Student: The target is antibiotic biosynthesis monooxygenase from Aeromonas, with this sequence: MSTVIVIARLVAQPGQGESLHRALQPLMEATRAEPGCLAYDLHQERDNPDAWMLFERWESDAALAAHNQAPHLAHFATTFGATLVERDVRYYHPLSR

The starting binder is: DEEEEREEEIEELIENFREYVRKAKEALEEFAEDDEIYKRILSEMRKVIGVFYEVLSSPDEPSYDIKKFLEFLEEYIEEIEELLEEAKEQ

Predicted structure:
């Protein structure tokens, strides 16, 4: 069973960083509740208050697939997510084990 | 006054949701993934997560929806606690 690392960079429109932060709160709580979610940690870029990064760790490909089909993710993606000027999601396999 | 009460209800909702989730995940560890009880817990968690998200992502929701969901959370927490106690006795 191999965990999956996801790093998502989300950039709001200028001045909308606080609004993105607020929209992410219910998404983060719901996502952290999902079985197989091992981490879902939000970070704000030090020199850009509109830029955010999520570090995610999922127990398996199956857990991540379930998350990608979750209604709360779809709702975020079609509402606030549609306004992002950048959304970059990358998937990694851990190598240091 | 009413805004302060709503903020307190939201904080209580988040706290109770987190407690439900913690207990539900603990219970999942006691059962195999193909166990009927495991599947039931997953199904209930999916419903609870969905309602939680809808309530918090829709700031226009009336206060009674929060109170009603809190009552359901209390029932779900009690059910999970019973499953955890039953598993410990085995």
């Amino acid at each position: 069973m191999s965990t999956v690392i996801v790093i998502a960079r989300l950039v709001a429109q200028p001045g909308q960083g606080e609004s993105l932060h607020r929209a992410l709160q219910p998404l983060m709580e719901a996502t952290r509740a999902e079985p197989g979610c091992l981490a879902y940690d939000l970070h704000q870029e030090r020199d850009n208050p509109d830029a955010w990064m999520l570090f995610e760790r999922w127990e398996s490909d199956a857990a991540l697939a379930a998350h990608n089909q979750a209604p709360h993710l779809a709702h975020f993606a079609t509402t606030f997510g549609a306004t992002l000027v950048e959304r970059d999601v990358r998937y990694y396999h851990p190598l240091s084990r | 006054d009413e805004e302060e009460e709503r903020e307190e209800e939201i904080e209580e909702l988040i706290e109770n949701f987190r407690e439900y989730v913690r207990k539900a995940k603990e219970a999942l560890e006691e059962f195999a993934e193909d166990d009927e009880i495991y599947k039931r817990i997953l199904s209930e968690m999916r419903k609870v997560i969905g309602v939680f998200y809808e309530v918090l992502s829709s700031p226009d929701e009336p206060s009674y929806d929060i109170k009603k969901f809190l009552e359901f959370l209390e029932e779900y927490i009690e059910e999970i606690e019973e499953l955890l106690e039953e598993a410990k006795e085995q």

Tutor: Every structure and binding outcome here is a model's prediction, not a measurement.

Student: What happens when the binder's leucine 42 goes to phenylalanine?

Tutor: The score is essentially unchanged, so the starting design remains the incumbent. Both side chains rest against the target's Pro35 from the binder's second helix, and the larger ring finds no new partner.

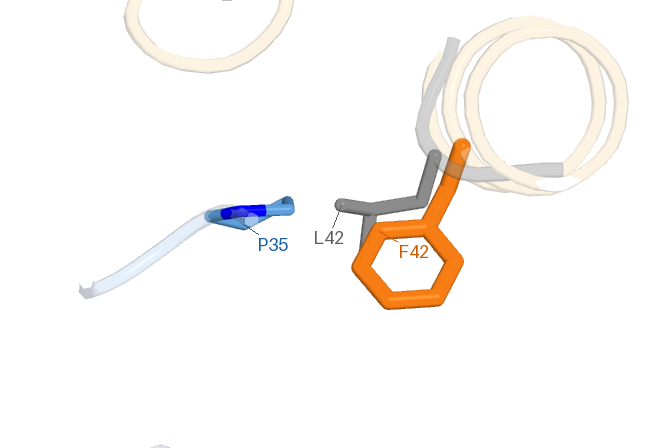
Leucine 42 to phenylalanine beside Pro35, with the old side chain gray, the new one orange and target residues blue. Only one of the repeated predictions is pictured each time, with dashes for its possible hydrogen bonds; the text counts only contacts that most of the models share.

Student: And leucine 42 to alanine?

Tutor: That is a predicted gain, and it becomes the incumbent. Ala42 still meets the target's Pro35, and new contacts appear elsewhere. The binder's Lys25 hydrogen-bonds to the backbone of target Cys37, its Glu33 hydrogen-bonds to target Ser60, and its Ile49 reaches target Glu34. A small side chain may let the binder settle better against the loop carrying Pro35.

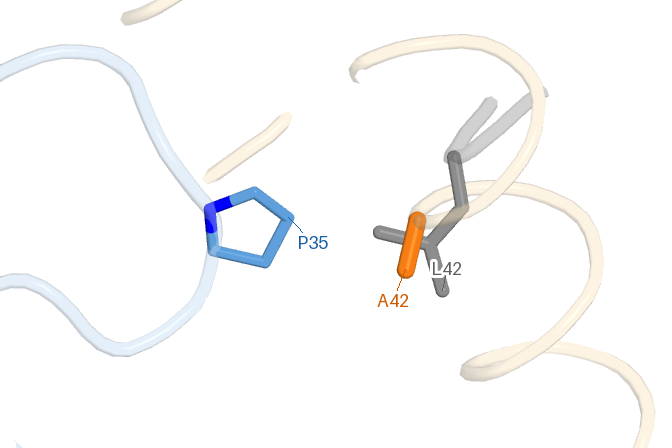
Leucine 42 to alanine, next to the target's Pro35.

Student: What about arginine 18 to tryptophan with arginine 46 to glutamate?

Tutor: Predicted affinity decreases. In the first helix, Trp18 trades a salt bridge to the target's Glu29 for a hydrogen bond and lies against target Arg32 and Ala33. Position 46, in the second helix, reverses charge and grazes target Pro71 instead of Pro35 and Ala66. The binder also loses Ala42's packing and the hydrogen bonds to target Cys37 and Ser60. Either edit could be responsible.

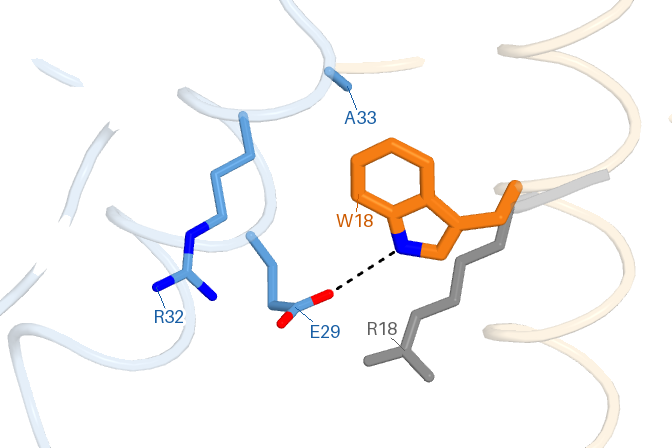
Arginine 18 to tryptophan, with the target's Glu29, Arg32 and Ala33.

Student: Leucine 28 to arginine, together with phenylalanine 52 to leucine?

Tutor: This is a far poorer predicted binder. Arg28, in the first helix, still touches the target's Pro35, but brings a charge to a nonpolar contact. Leu52, in the second, hardly reaches target Glu29, where the ring used to rest. Ala42's packing and the bonds to target Cys37 and Ser60 go too, so the pair may unseat the binder from the loops.

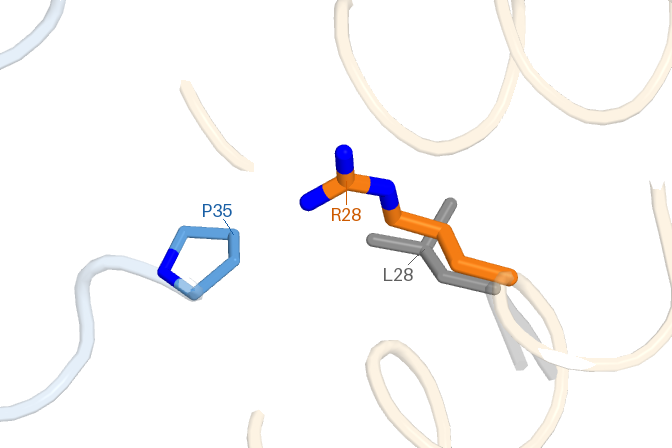
Leucine 28 to arginine near the target's Pro35, with the old binder laid onto the new pose.

Student: How about lysine 25 to arginine and arginine 46 to lysine?

Tutor: The predicted loss is large, although both edits keep their charge. From the first helix, Lys25 hydrogen-bonds to the backbone of the target's Arg32, Glu34 and Cys37; Arg25 swaps Cys37 for Ala33. Lys46 has no lasting target contact. The binder's Leu28 and Ala42 both leave target Pro35, and the bond to target Ser60 disappears. A loosened hold on these loops may explain it.

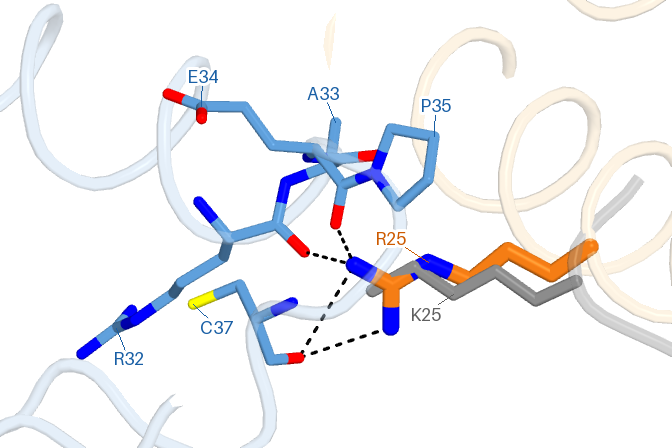
Lysine 25 to arginine, with the target's Arg32, Ala33, Glu34, Pro35 and Cys37.

Student: Arginine 18 to histidine, plus leucine 28 to valine?

Tutor: The design is inferior by the score. His18 offers the target's Glu29 a hydrogen bond in place of the salt bridge, and the shorter Val28 falls away from target Pro35. The binder's Lys25 also releases target Cys37. Lost nonpolar reach is a plausible cause, but the edits cannot be separated.

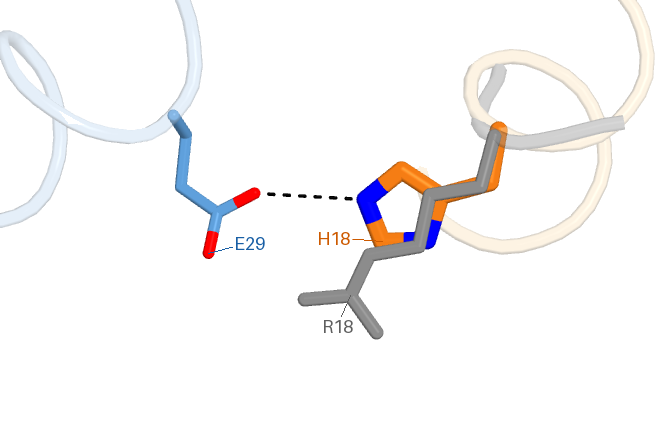
Arginine 18 to histidine, beside the target's Glu29.

Student: What of leucine 28 to proline with glutamate 33 to phenylalanine?

Tutor: Predicted affinity decreases sharply, and the binder cannot be placed reliably, so its new contacts are unknown. Proline tends to disrupt a helix, and here it replaces a residue that covers the target's Pro35. Phenylalanine in the binder's loop cannot make glutamate's side-chain hydrogen bond to target Ser60. Both may contribute.

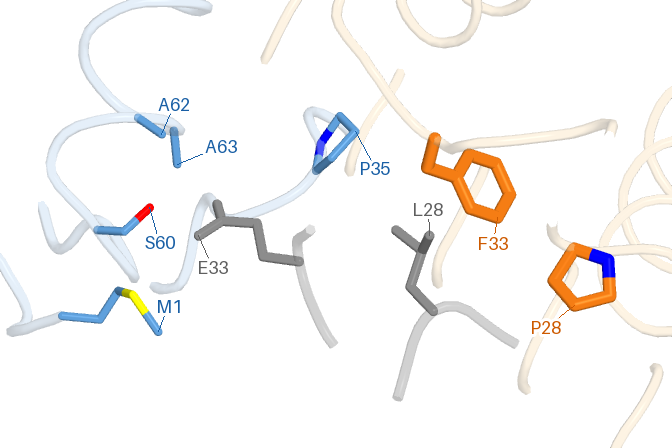
Glutamate 33 to phenylalanine and leucine 28 to proline, laid onto the earlier design's pose, with the target's Met1, Pro35, Ser60, Ala62 and Ala63.

Student: Alanine 42 to glycine and isoleucine 49 to asparagine?

Tutor: That pair is far inferior by the score. Gly42 only brushes the target's Pro35. Ile49 lies against target Ala30, Ala33 and Glu34, whereas Asn49 packs only against Ala33 and hydrogen-bonds to the backbone of both alanines. Those bonds probably cannot repay the lost nonpolar contact, and glycine may also weaken the second helix.

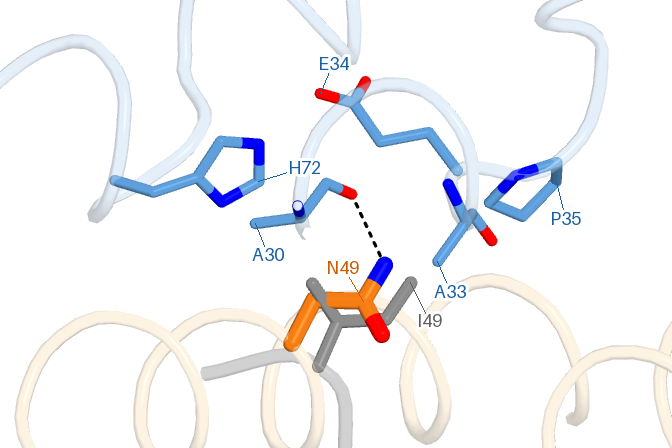
Isoleucine 49 to asparagine, among the target's Ala30, Ala33, Glu34, Pro35 and His72.

Student: And methionine 45 to phenylalanine?

Tutor: It is a poorer predicted binder. The ring, on the second helix, keeps methionine's contact with the target's Pro35 and adds target Ala33, while the binder's Arg46 also settles against Pro35. These contacts do not explain the loss; perhaps flexible methionine fits more comfortably.

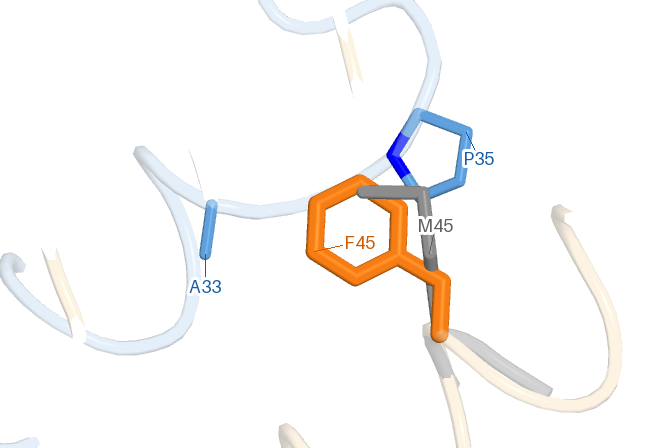
Methionine 45 to phenylalanine, by the target's Ala33 and Pro35.

Student: Arginine 18 to asparagine with serine 57 to methionine?

Tutor: Predicted affinity holds about level, and the incumbent stays. Asn18 gives up the salt bridge to the target's Glu29. In the second helix, Ser57 only skims target Pro26, while Met57 packs against both Pro26 and His75. The effects may cancel, or neither may matter much.

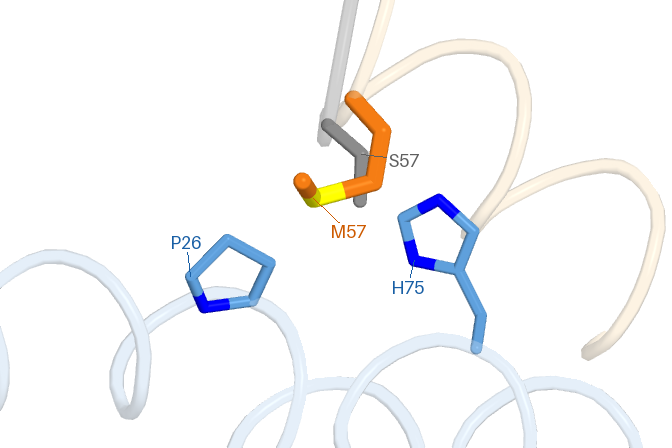
Serine 57 to methionine, with the target's Pro26 and His75.

Student: What does leucine 56 to phenylalanine do?

Tutor: It brings no real predicted gain or loss. Either side chain lies against the target's Pro26 and Glu29, so this spot on the second helix seems to tolerate extra bulk without rewarding it.

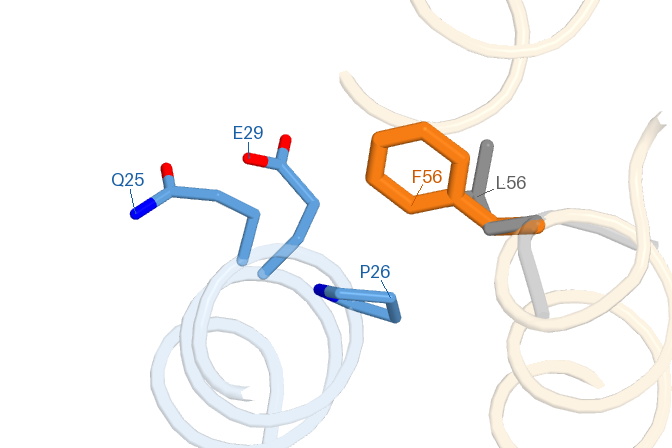
Leucine 56 to phenylalanine, near the target's Gln25, Pro26 and Glu29.

Student: Serine 57 to threonine, along with leucine 70 to isoleucine?

Tutor: This design is superior by the score and becomes the incumbent, keeping Ala42. Thr57, with its extra methyl group, packs against the target's Pro26 and His75, and the binder's Arg46 now rests on target Pro35. Position 70, in the third helix, stays clear of the target before and after. Threonine is the tempting explanation, but Met57 reaches the same partners in a design that does not improve, and Ile70 could act through the binder's fold.

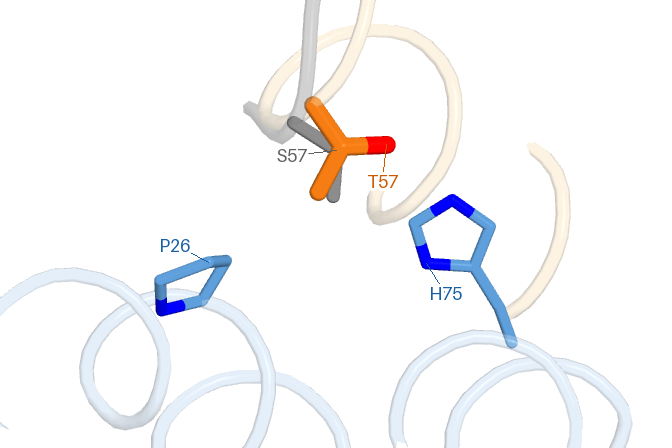
Serine 57 to threonine, with the target's Pro26 and His75.

Student: Isoleucine 80 to valine?

Tutor: The score hardly moves. Neither side chain engages the target from this third-helix position, and the binder appears to tolerate the smaller one.

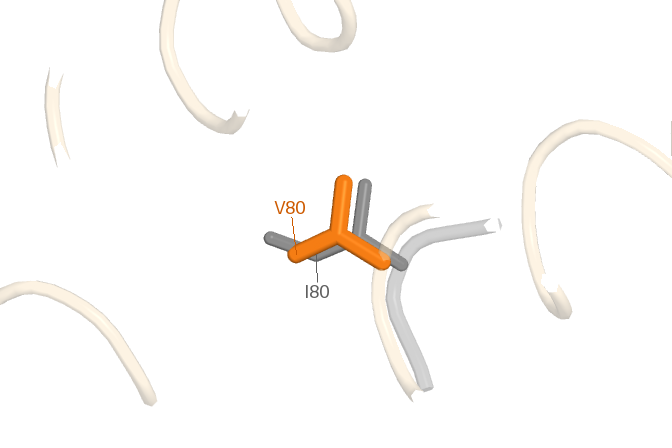
Isoleucine 80 to valine, with no target residue close enough to draw.

Student: Glutamate 78 to lysine?

Tutor: Predicted affinity is about the same. The charge reverses, but on the third helix, where neither residue has a steady target partner.

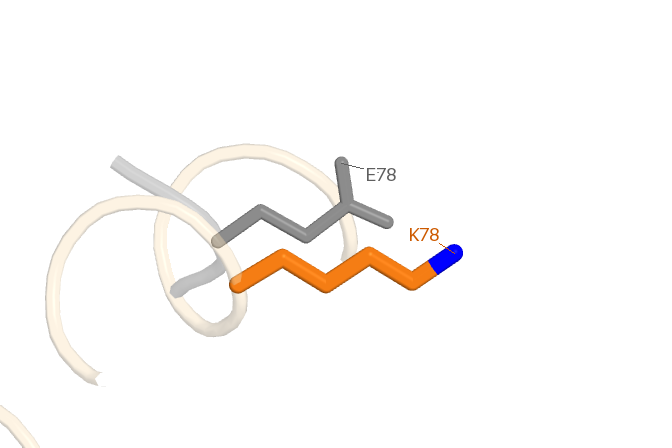
Glutamate 78 to lysine, with no target residue near enough to show.

Student: And lysine 67 to arginine?

Tutor: It is on a par with the incumbent by the score. One positive side chain replaces another on the third helix, and neither holds a contact with the target.

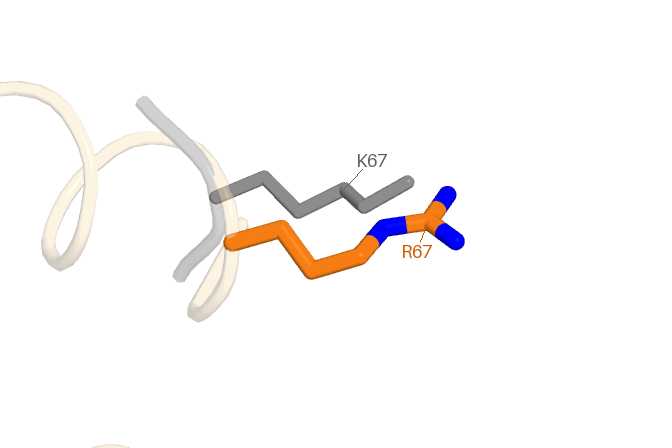
Lysine 67 to arginine, with no target residue within drawing range.

Student: What about lysine 25 to arginine by itself?

Tutor: Predicted affinity barely changes, so Lys25 stays. Arg25 keeps the backbone bonds to the target's Arg32, Glu34 and Cys37, and exchanges packing against target Ala33 for a bond to its backbone. Both side chains can donate hydrogen bonds to carbonyl oxygens. This points to Lys46, or the combination, as the cause of the earlier large loss, though the incumbent has since changed.

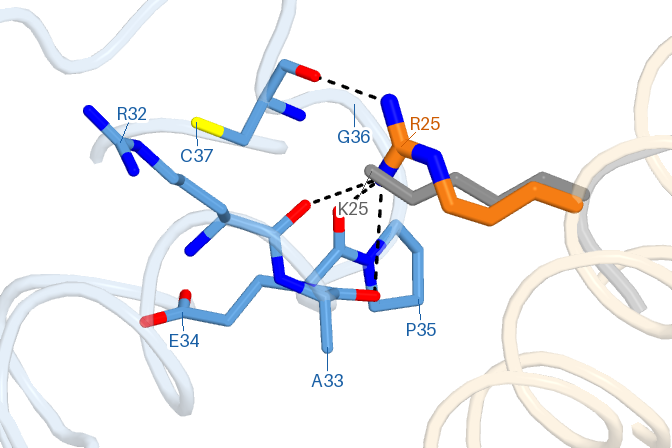
Lysine 25 to arginine, with the target's Arg32, Ala33, Glu34, Pro35, Gly36 and Cys37.

Student: Isoleucine 14 to threonine with phenylalanine 17 to leucine?

Tutor: The result is a predicted loss. In the first helix, Ile14 grazes the target's Glu29 and Phe17 rests on target Ala33; neither replacement keeps hold. The binder's Leu56 gains contact with target Glu29, but its Tyr53 loses target Leu27 and its Thr57 loses target His75. The smaller side chains may shift how the helices sit.

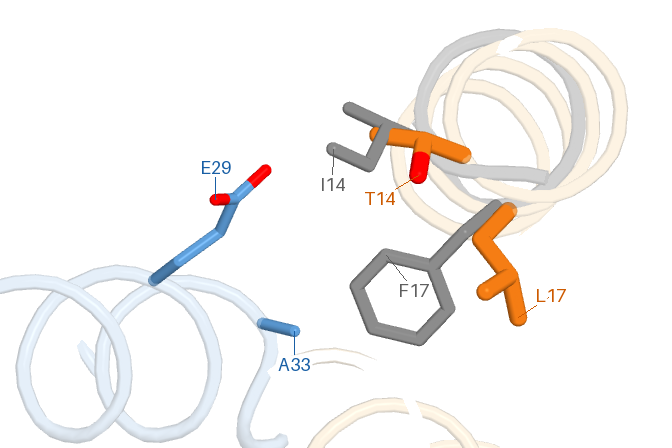
Phenylalanine 17 to leucine and isoleucine 14 to threonine, with the target's Glu29 and Ala33.

Student: Which design is best overall?

Tutor: The one carrying leucine 42 to alanine, serine 57 to threonine and leucine 70 to isoleucine. It is a far better predicted binder than the start, and its interface is modelled with confidence. Its sequence is: DEEEEREEEIEELIENFREYVRKAKEALEEFAEDDEIYKRIASEMRKVIGVFYEVLTSPDEPSYDIKKFIEFLEEYIEEIEELLEEAKEQ

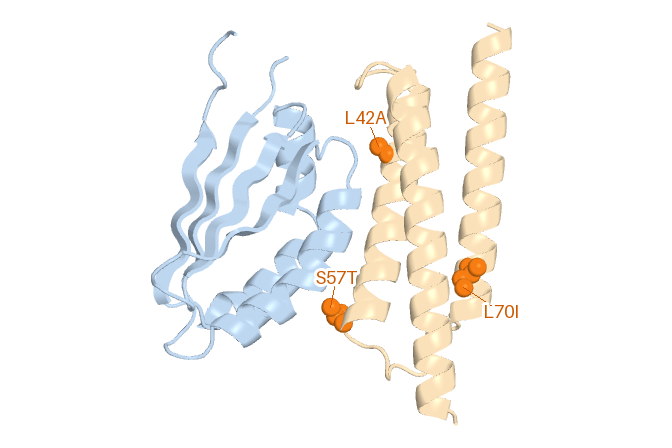
The final complex, with the target pale blue, the binder pale orange and side chains that differ from the start as orange spheres.

Student: So what does this target want from a binder?

Tutor: The predictions favor nonpolar cover for two patches. Around the target's Pro35, that means the binder's Leu28, a flexible Met45 and a small Ala42, with Arg46 alongside. Along the target helix from Pro26 to Ala33, it means the binder's Phe17, Val21, Ile49, Phe52 and leucine or phenylalanine at 56. The binder's Tyr53, never edited, spans that helix and target His72 and His75, hydrogen-bonding to His75, with Thr57 packed nearby.

For polar contacts, they favor lysine or arginine at binder position 25 to bond with the target's backbone around Arg32 to Cys37. The binder's Glu33 bonds to target Ser60, despite the like charge of target Glu59 nearby. The binder's Arg18 pairs with target Glu29, though one design loses that bridge without a net cost.

They disfavor phenylalanine at binder position 45. With less certainty, because the edits come in pairs, they also disfavor replacing Leu28 or Arg46, shrinking Phe17 or Phe52, making Ile49 polar, and putting glycine or proline into the contacting helices.